The starting design was an antibody Fv that sat across a helix and the adjoining loop of its target, a DUF2783 domain-containing protein from Pseudomonadota. Every structure and binding verdict here came from computation rather than experiment.

Target: MLNTQPNIDRFDDFYEALLGAHQALDTAESHALNARLVLLLANHIGDLGVLREALDAARRDEVPTGRVSPA

Starting design: VH: QVQLVQSGAEVKKPGSSVKVSCKASGGSFSDLIISWVRQAPGQGLEYLGYINGYDDRIRYNQKFKGRVTITADKSTSTAYMELSSLRSEDTAVYYCARSPYGNFLSSTFDYWGQGTMVTVSS VL: DVVMTQSPLSLPVTLGQPASISCRSSQSLLIFGLENLLYWFQQRPGQSPRRLIYKASNRDSGVPDRFSGSGSGTDFTLKISRVEAEDVGVYYCMQAKDQPYTFGQGTKLEIK

Computed backbone of the complex, before any changes:
């Protein structure tokens, strides 16, 4: 079952790292980076049922509920 | 002590090439993106491209049709920009600017070199 | 390429009065819908550019608080609450959303 609750201990640090990975890229490079990142994360999850739930949620413009923020 | 120190002014003839250096100090070159920007006399700023010292990626503004070559020597913390097939329109001050890698939002062009005047005249 | 359009291109201002510079982009500068990759630079006569504002609204260290940036998406503004003699120069916006990075045409601020 897909976990939609906050699950990243230091989410703002991850978010900053994600943005940093896009530094100096053009649009095509950014899309390719995100595509590769999705595949790496999906491989780590390794559960097709959970991955299908995530794809369905993404098509509905859903994100995980709540973010851990330092503020 | 972040500093970007560029090579001195150059006078060139049309059709020749110029190579401008930019020495970065106050940190590791492998943590930096060095970008090149030029400014023709009385004109605005124009972006040429970059080299990323972290992942060695190099990208160019396509406007220059392959006339620009950006390289670096990490052992001397120096980036280079070479512009070939010079025309009078290439007369400009050439700047390098840095962006520490990984701090995308706050690091972009946080320091600039002093500029290198390149004059192209026959 | 993302087109950056500044207005006005020339801005004569009386000392102590406010100044406002507009910058518009041909596409949204938001990344992930959250952060604007829009930067403001000041170039004093005879000097290299100096960054004033990053992420549309964040002042760099050492930049006086009379400078402020605002806006999101495609429309951005740099404001100087009270112009001082040292503020003379050319102001540029720049986008860092897409390569190649592009600048506005510049706004020349002068004391009248």
């Amino acid at each position: 079952m897909l976990n939609t609750q906050p699950n990243i201990d230091r989410f703002d640090d991850f978010y900053e790292a994600l943005l940093g990975a896009h530094q100096a890229l053009d649009t095509a490079e950014s899309h390719a980076l995100n595509a590769r990142l999705v595949l790496l994360l999906a491989n780590h999850i390794g559960d097709l049922g959970v991955l299908r739930e995530a794809l369905d949620a993404a098509r509905r413009d859903e994100v995980p509920t709540g973010r851990v923020s330092p503020a | 002590q972040v500093q970007l120190v560029q090579s001195g002014a150059e006078v060139k003839k049309p059709g020749s090439s110029v190579k401008v250096s930019c020495k970065a100090s106050g940190g590791s070159f492998s943590d930096l993106i060095i970008s090149w920007v030029r400014q023709a006399p009385g004109q605005g700023l124009e972006y040429l491209g970059y080299i990323n010292g972290y992942d060695d990626r190099i990208r160019y503004n396509q406007k220059f049709k392959g006339r620009v070559t950006i390289t670096a020597d990490k052992s001397t913390s120096t980036a280079y920009m070479e512009l070939s097939s010079l025309r009078s329109e290439d007369t400009a001050v050439y700047y390098c600017a840095r962006s520490p890698y990984g701090n995308f939002l706050s690091s972009t062009f946080d320091y600039w070199g002093q500029g290198t005047m390149v004059t192209v005249s026959s | 390429d993302v087109v950056m359009t500044q207005s006005p291109l020339s801005l004569p201002v009386t000392l102590g009065q406010p100044a406002s510079i507009s910058c518009r982009s041909s596409q949204s500068l938001l990344i992930f819908g959250l952060e604007n990759l829009l930067y403001w630079f000041q170039q004093r006569p005879g000097q290299s550019p100096r960054r004033l504002i990053y992420k549309a609204s964040n002042r760099d260290s050492g930049v006086p608080d009379r400078f402020s940036g605002s806006g999101s998406g495609t429309d951005f503004t740099l404001k100087i609450s009270r112009v001082e003699a040292e503020d003379v120069g050319v102001y540029y916006c720049m986008q860092a959303k897409d390569q190649p990075y592009t600048f506005g045409q510049g706004t020349k601020l002068e004391i009248k």

Residues are numbered sequentially along each chain, not by an antibody scheme. Binder residues are labelled heavy or light.

CDR-L1 covered the helix, with light I31, F32 and L34 against a patch formed by target Y15, L18, L19 and H22. CDR-H3 surrounded target Q23 in the loop, while heavy Y50 and light Q99 and Y101 hydrogen-bonded to the backbone of target A24. Further along, light D98 hydrogen-bonded to target T27, and heavy R57 and R59 formed salt bridges with target E29.

## Round 1: heavy 102 and 103

Scoring placed heavy G102N with N103H below the parent sequence, at this point the starting design. In CDR-H3, heavy G102 had made a backbone hydrogen bond to target Q23, while heavy N103 only grazed target E16. The variant could not be placed reliably, so its contacts were unknown. A side chain in place of the glycine may have disturbed the loop's fit around target Q23.

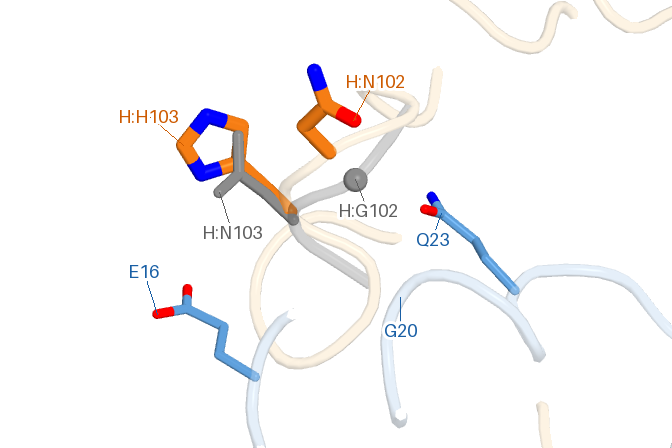
Heavy G102N and N103H are overlaid on the parent pose near target E16, G20 and Q23, with old side chains gray, new ones orange and target residues blue. Throughout, dashed lines are the polar contacts of just the one model drawn; only those that persist from model to model count as bonds in the text.

## Round 2: heavy 101 and 103, light 32

The prediction for heavy Y101H and N103S with light F32Y was a large setback. Heavy Y101 had rested against target Q23, and light F32 against target Y15, L18, L19 and H22. No dependable binding mode emerged. Burying a new hydroxyl in that greasy patch could be costly, though the heavy substitutions may have mattered as much.

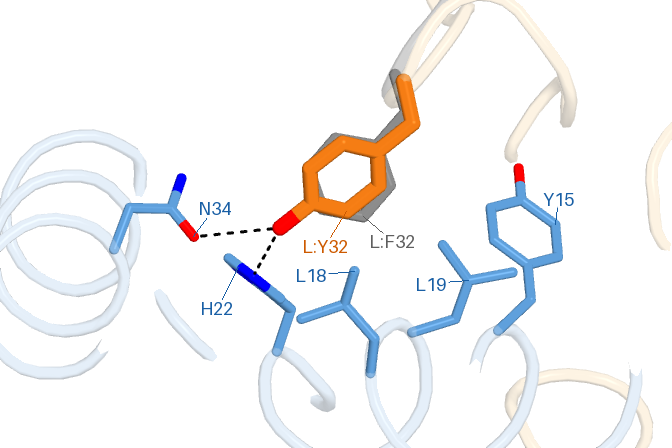
Light F32Y is shown with target Y15, L18, L19, H22 and N34.

## Round 3: heavy 57 and 101, light 101

For heavy R57K and Y101F with light Y101Q, the model gave severely impaired binding. The original residues had contacted target E29, Q23 and A24, respectively, and the variant's position was uncertain. Lysine kept the charge and phenylalanine the ring, but conservative swaps still alter hydrogen bonding, and glutamine may have lacked the reach of light Y101.

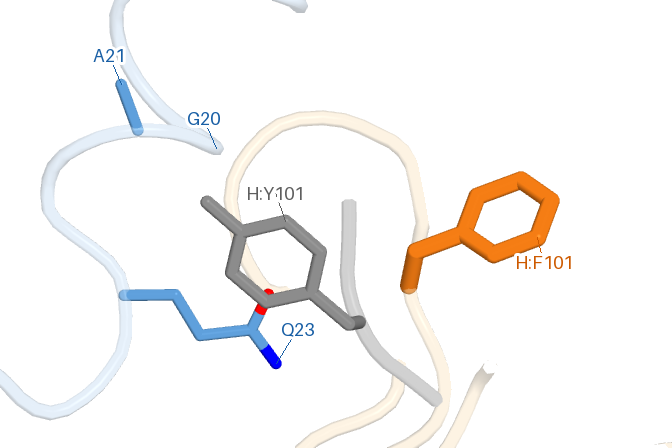
Heavy Y101F is overlaid on the parent pose beside target G20, A21 and Q23.

## Round 4: heavy 59, light 32 and 34

Heavy R59E with light F32Y and L34V scored far below the parent sequence. Heavy R59 had paired with target E29, so a glutamate there would be expected to repel it. The light substitutions also altered two residues lying against target Y15. Without a trustworthy pose, these effects could not be separated.

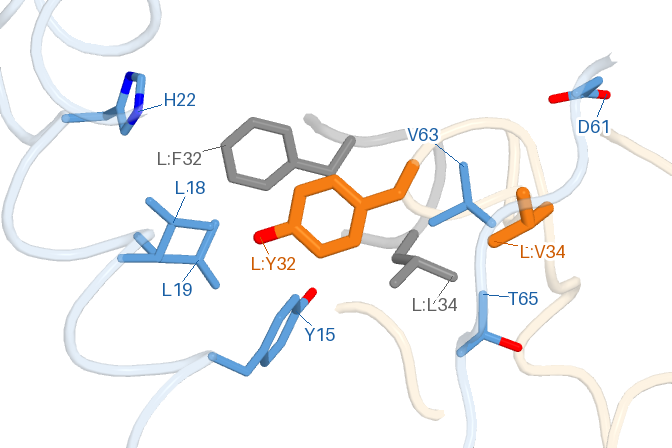
Light F32Y and L34V are shown with target residues including Y15, L18, L19 and H22.

## Round 5: heavy 104, light 31

The computed verdict on heavy F104G with light I31F was an improvement. Light F31 lay against target L19 and H22 as the isoleucine had, perhaps covering them more fully with its ring. Heavy F104 had only brushed target G20 and Q23, so glycine removed bulk that seemed to contribute little, and itself just grazed target E16 and G20.

Target A24 lost its packing with light Q99 and its hydrogen bond from light Y101. Neither substitution was tested alone, and both entered the parent sequence.

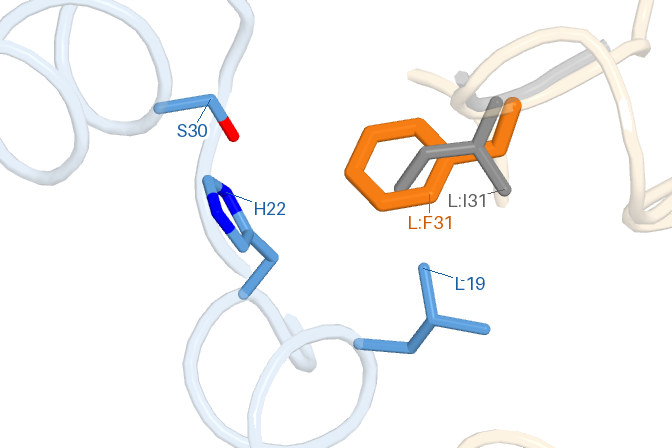
Light I31F is shown with target L19, H22 and S30.

## Round 6: heavy 33 and 101

Modelled binding for heavy I33H with Y101L was much poorer. Both original side chains, one from CDR-H1 and one from CDR-H3, had pressed against target Q23. The variant found no convincing placement, possibly because a polar ring and a branched aliphatic group made a poorer enclosure for that glutamine.

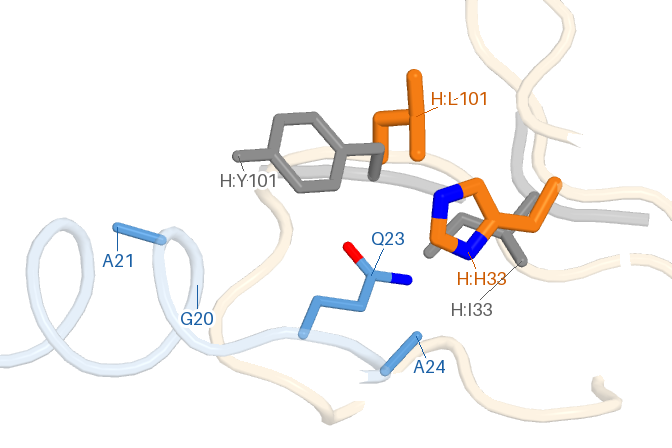
Heavy Y101L and I33H are shown with target G20, A21, Q23 and A24.

## Round 7: heavy 99, 102 and 104

Scoring put heavy S99T, G102T and G104R below the parent sequence. Heavy T102 lost the glycine's backbone hydrogen bond to target Q23, and the bond from heavy S107 to that residue went too. Heavy T99 and R104 made only glancing contacts. Light Y101 regained its bond to target A24, but light E35 left target L19. The looser hold on target Q23 was a plausible cause.

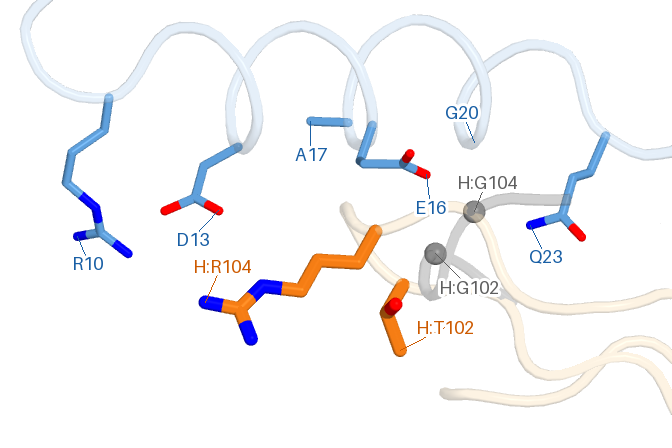
Heavy G104R and G102T are shown with target residues including E16, A17, G20 and Q23.

## Round 8: light 31, 32 and 101

Light F31P, F32T and Y101N amounted to a major predicted setback. The phenylalanines had covered the target helix, whereas light Y101 only skimmed target A24 in this parent. No reliable complex was obtained. Losing both CDR-L1 rings probably removed much of the hydrophobic contact, and proline may also have reshaped the loop.

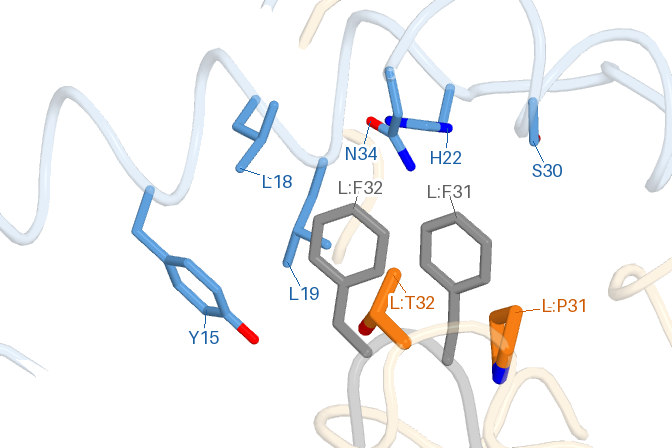
Light F32T and F31P are shown with target residues including Y15, L18, L19 and H22.

## Round 9: heavy 104, light 34 and 98

For heavy G104A with light L34F and D98S, the model returned sharply weaker binding. Light L34 had touched target Y15, R67 and P70, light D98 had hydrogen-bonded to target T27, and heavy G104 had made little contact. The new arrangement was too uncertain to read, though a short, neutral serine might not replace a carboxylate's bonds.

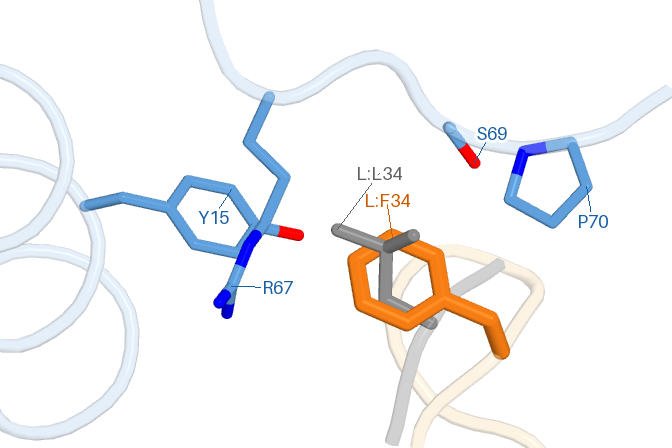
Light L34F is shown with target Y15, R67, S69 and P70.

## Round 10: heavy 57 and 59

Heavy R57Y with R59F was computed to rank far below the parent sequence. Both CDR-H2 arginines had formed salt bridges with target E29, which neutral rings cannot do. Heavy R57 had also sat near the like charge of target R36, but any relief there was apparently outweighed. Although no pose was dependable, the result suggested that the arginines mattered as a pair.

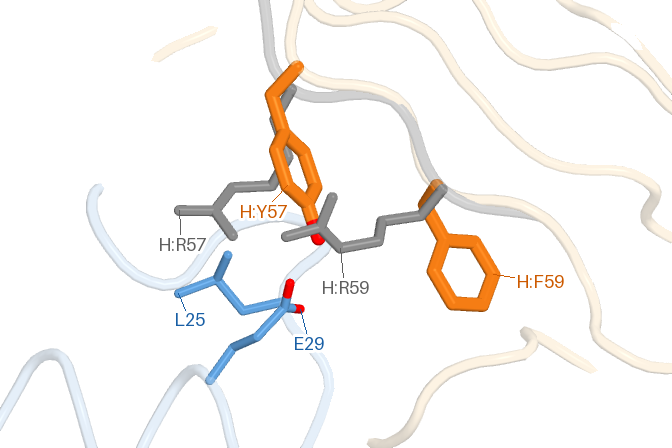
Heavy R57Y and R59F are overlaid on the parent pose beside target L25 and E29.

## Round 11: heavy 102, light 32 and 101

The prediction for heavy G102P with light F32E and Y101G was a steep setback. The variant had no well-defined placement. Proline could have distorted the backbone that bonded to target Q23, and glutamate brought a charge where a ring had met target L18 and L19. Light Y101 had made little contact, but may have supported its own loop.

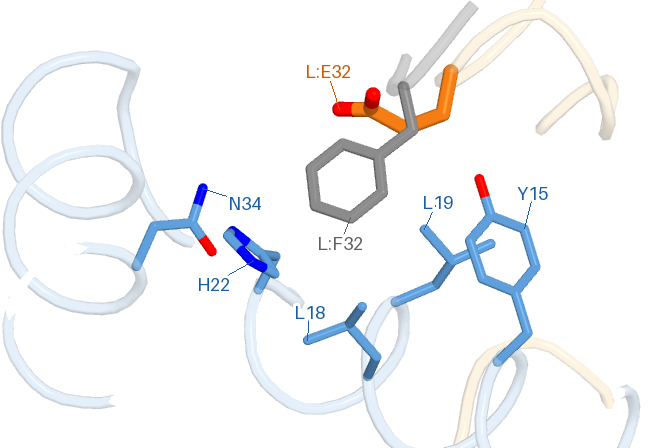
Light F32E is shown with target Y15, L18, L19, H22 and N34.

## Round 12: light 34, 36 and 97

With light L34V, N36D and K97L, modelled binding was essentially unaltered, and the parent sequence was kept. Valine gave up the leucine's packing on target Y15, R67 and P70, retaining only a slight touch on the tyrosine. Light 36 stayed off the target, and light 97 still just grazed target L25.

Heavy G104 gained a backbone bond to target E16 as heavy G102 lost its bond to target Q23. The leucine's packing therefore seemed either dispensable or compensated.

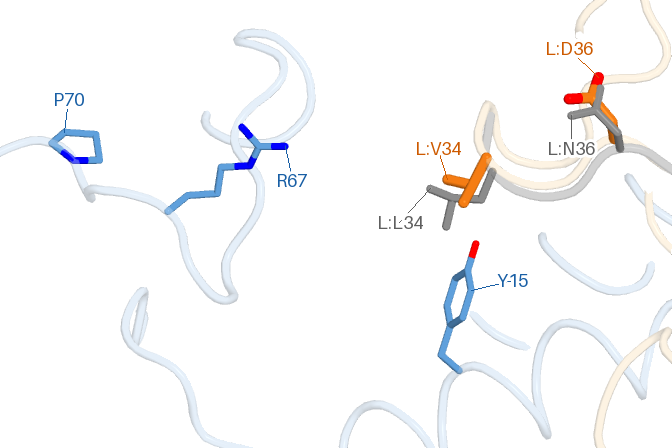
Light L34V and N36D are shown with target Y15, R67 and P70.

## Round 13: heavy 100, light 31

Heavy P100L with light F31M scored below the parent sequence. Heavy L100 kept the backbone bond to target Q23, and light M31 still met target L19 and H22, so their own contacts did not explain the drop. However, heavy Y101 and S107 both lost their hold on target Q23, while light Q99 regained packing on target A24. The rigid proline may have helped organize CDR-H3.

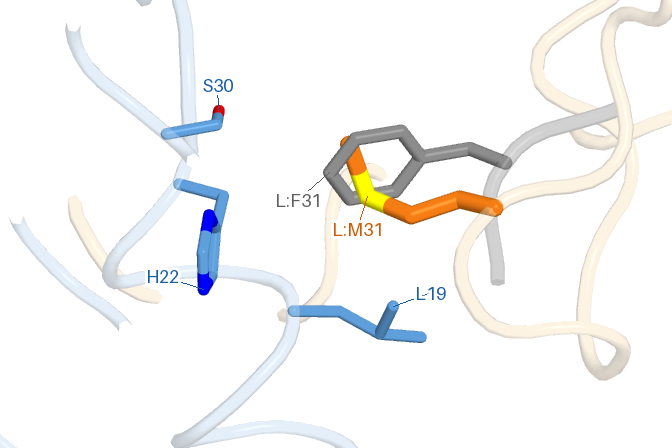
Light F31M is shown with target L19, H22 and S30.

## Round 14: light 31, 34 and 98

Light F31L, L34Y and D98S came out as a predicted setback. Light L31 reached target L19 but no longer H22, and light Y34 kept target Y15 and P70 but dropped R67. Light S98 lost the hydrogen bonds to target T27, and light F32 slipped off target L18. Both thinner packing and lost polar contacts could have contributed.

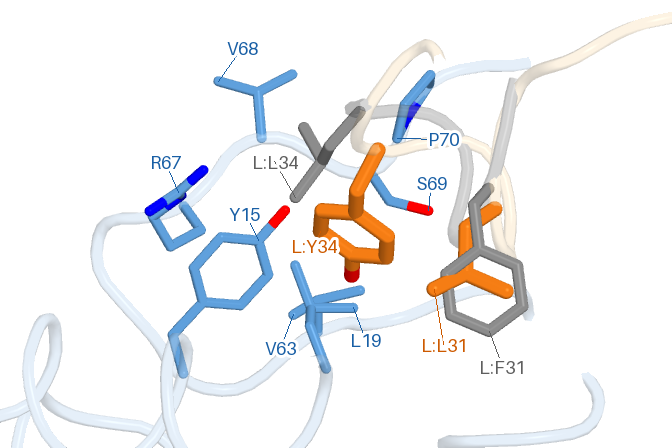
Light L34Y and F31L are shown with target residues including Y15, L19, R67 and P70.

## Round 15: heavy 105, light 34 and 35

For heavy L105G with light L34R and E35D, the model indicated improved binding. Light R34 stayed against target Y15 and traded the leucine's other contacts for a salt bridge with target D12. Light D35 packed against and hydrogen-bonded to target Y15, where the glutamate had touched L19, although it lay near the like charge of target E16.

Heavy G105 gave up the leucine's packing on target L19 and Q23, perhaps leaving CDR-L1 room to shift. Light F31 extended onto target Y15 and L18, and light L37 reached target L19. Meanwhile, light F32 left target L19 and H22, and heavy I33 left target Q23. The new polar contacts may have helped, but no substitution was isolated. All three joined the parent sequence.

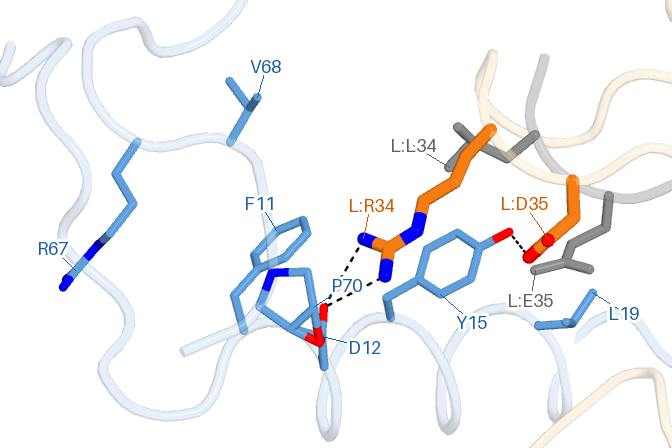
Light L34R and E35D are shown with target residues including F11, D12, Y15 and L19.

## Round 16: heavy 57 and 107, light 31

Scoring placed heavy R57W and S107Y with light F31Q below the parent sequence. Heavy W57 still lay on target L25 but lost the salt bridge to E29, and heavy Y107 lost the serine's bond to target Q23. Light Q31 retained only target L19 from the ring's broad footprint, and light L37 left that residue. Light F32 spread back over target Y15, L19 and H22, apparently without making up the difference.

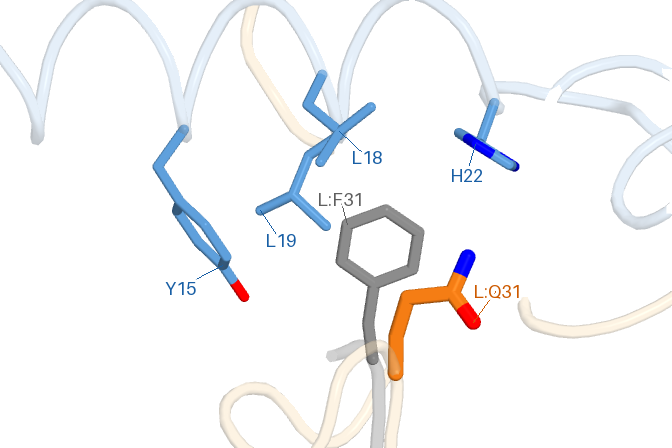
Light F31Q is shown with target Y15, L18, L19 and H22.

## The resulting design

The best design came from round 15 and carried heavy F104G and L105G with light I31F, L34R and E35D. It was predicted to be far better than the start, with moderate confidence in the modelled interface.

Final design: VH: QVQLVQSGAEVKKPGSSVKVSCKASGGSFSDLIISWVRQAPGQGLEYLGYINGYDDRIRYNQKFKGRVTITADKSTSTAYMELSSLRSEDTAVYYCARSPYGNGGSSTFDYWGQGTMVTVSS VL: DVVMTQSPLSLPVTLGQPASISCRSSQSLLFFGRDNLLYWFQQRPGQSPRRLIYKASNRDSGVPDRFSGSGSGTDFTLKISRVEAEDVGVYYCMQAKDQPYTFGQGTKLEIK

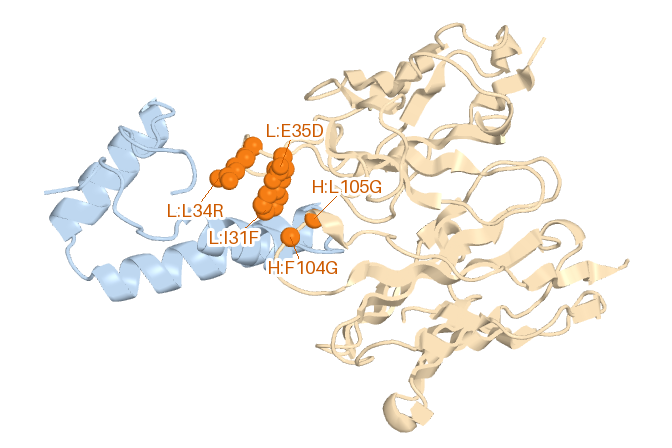
The whole final complex is shown with the target pale blue, the binder pale orange and side chains that differ from the start as orange spheres.

## What this target wants

On the target helix, the predictions favored phenylalanines at light 31 and 32 over the patch of target Y15, L18, L19 and H22. At its edge they favored polar partners: arginine at light 34 for target D12, and aspartate at light 35 for target Y15.

Around target Q23, they favored keeping heavy P100, Y101, G102 and S107, with glycines at heavy 104 and 105. The remaining anchors were hydrogen bonds from heavy Y50 and light Q99 and Y101 to the target A24 backbone, light D98 for target T27, and arginines at heavy 57 and 59 for target E29.

Variants ranked lower whenever they replaced either CDR-L1 phenylalanine, either CDR-H2 arginine, heavy G102, light D98, or Y101 in either binder chain. Because substitutions always came in groups, these are changes the predictions advise avoiding, with the cost of each one alone still unknown.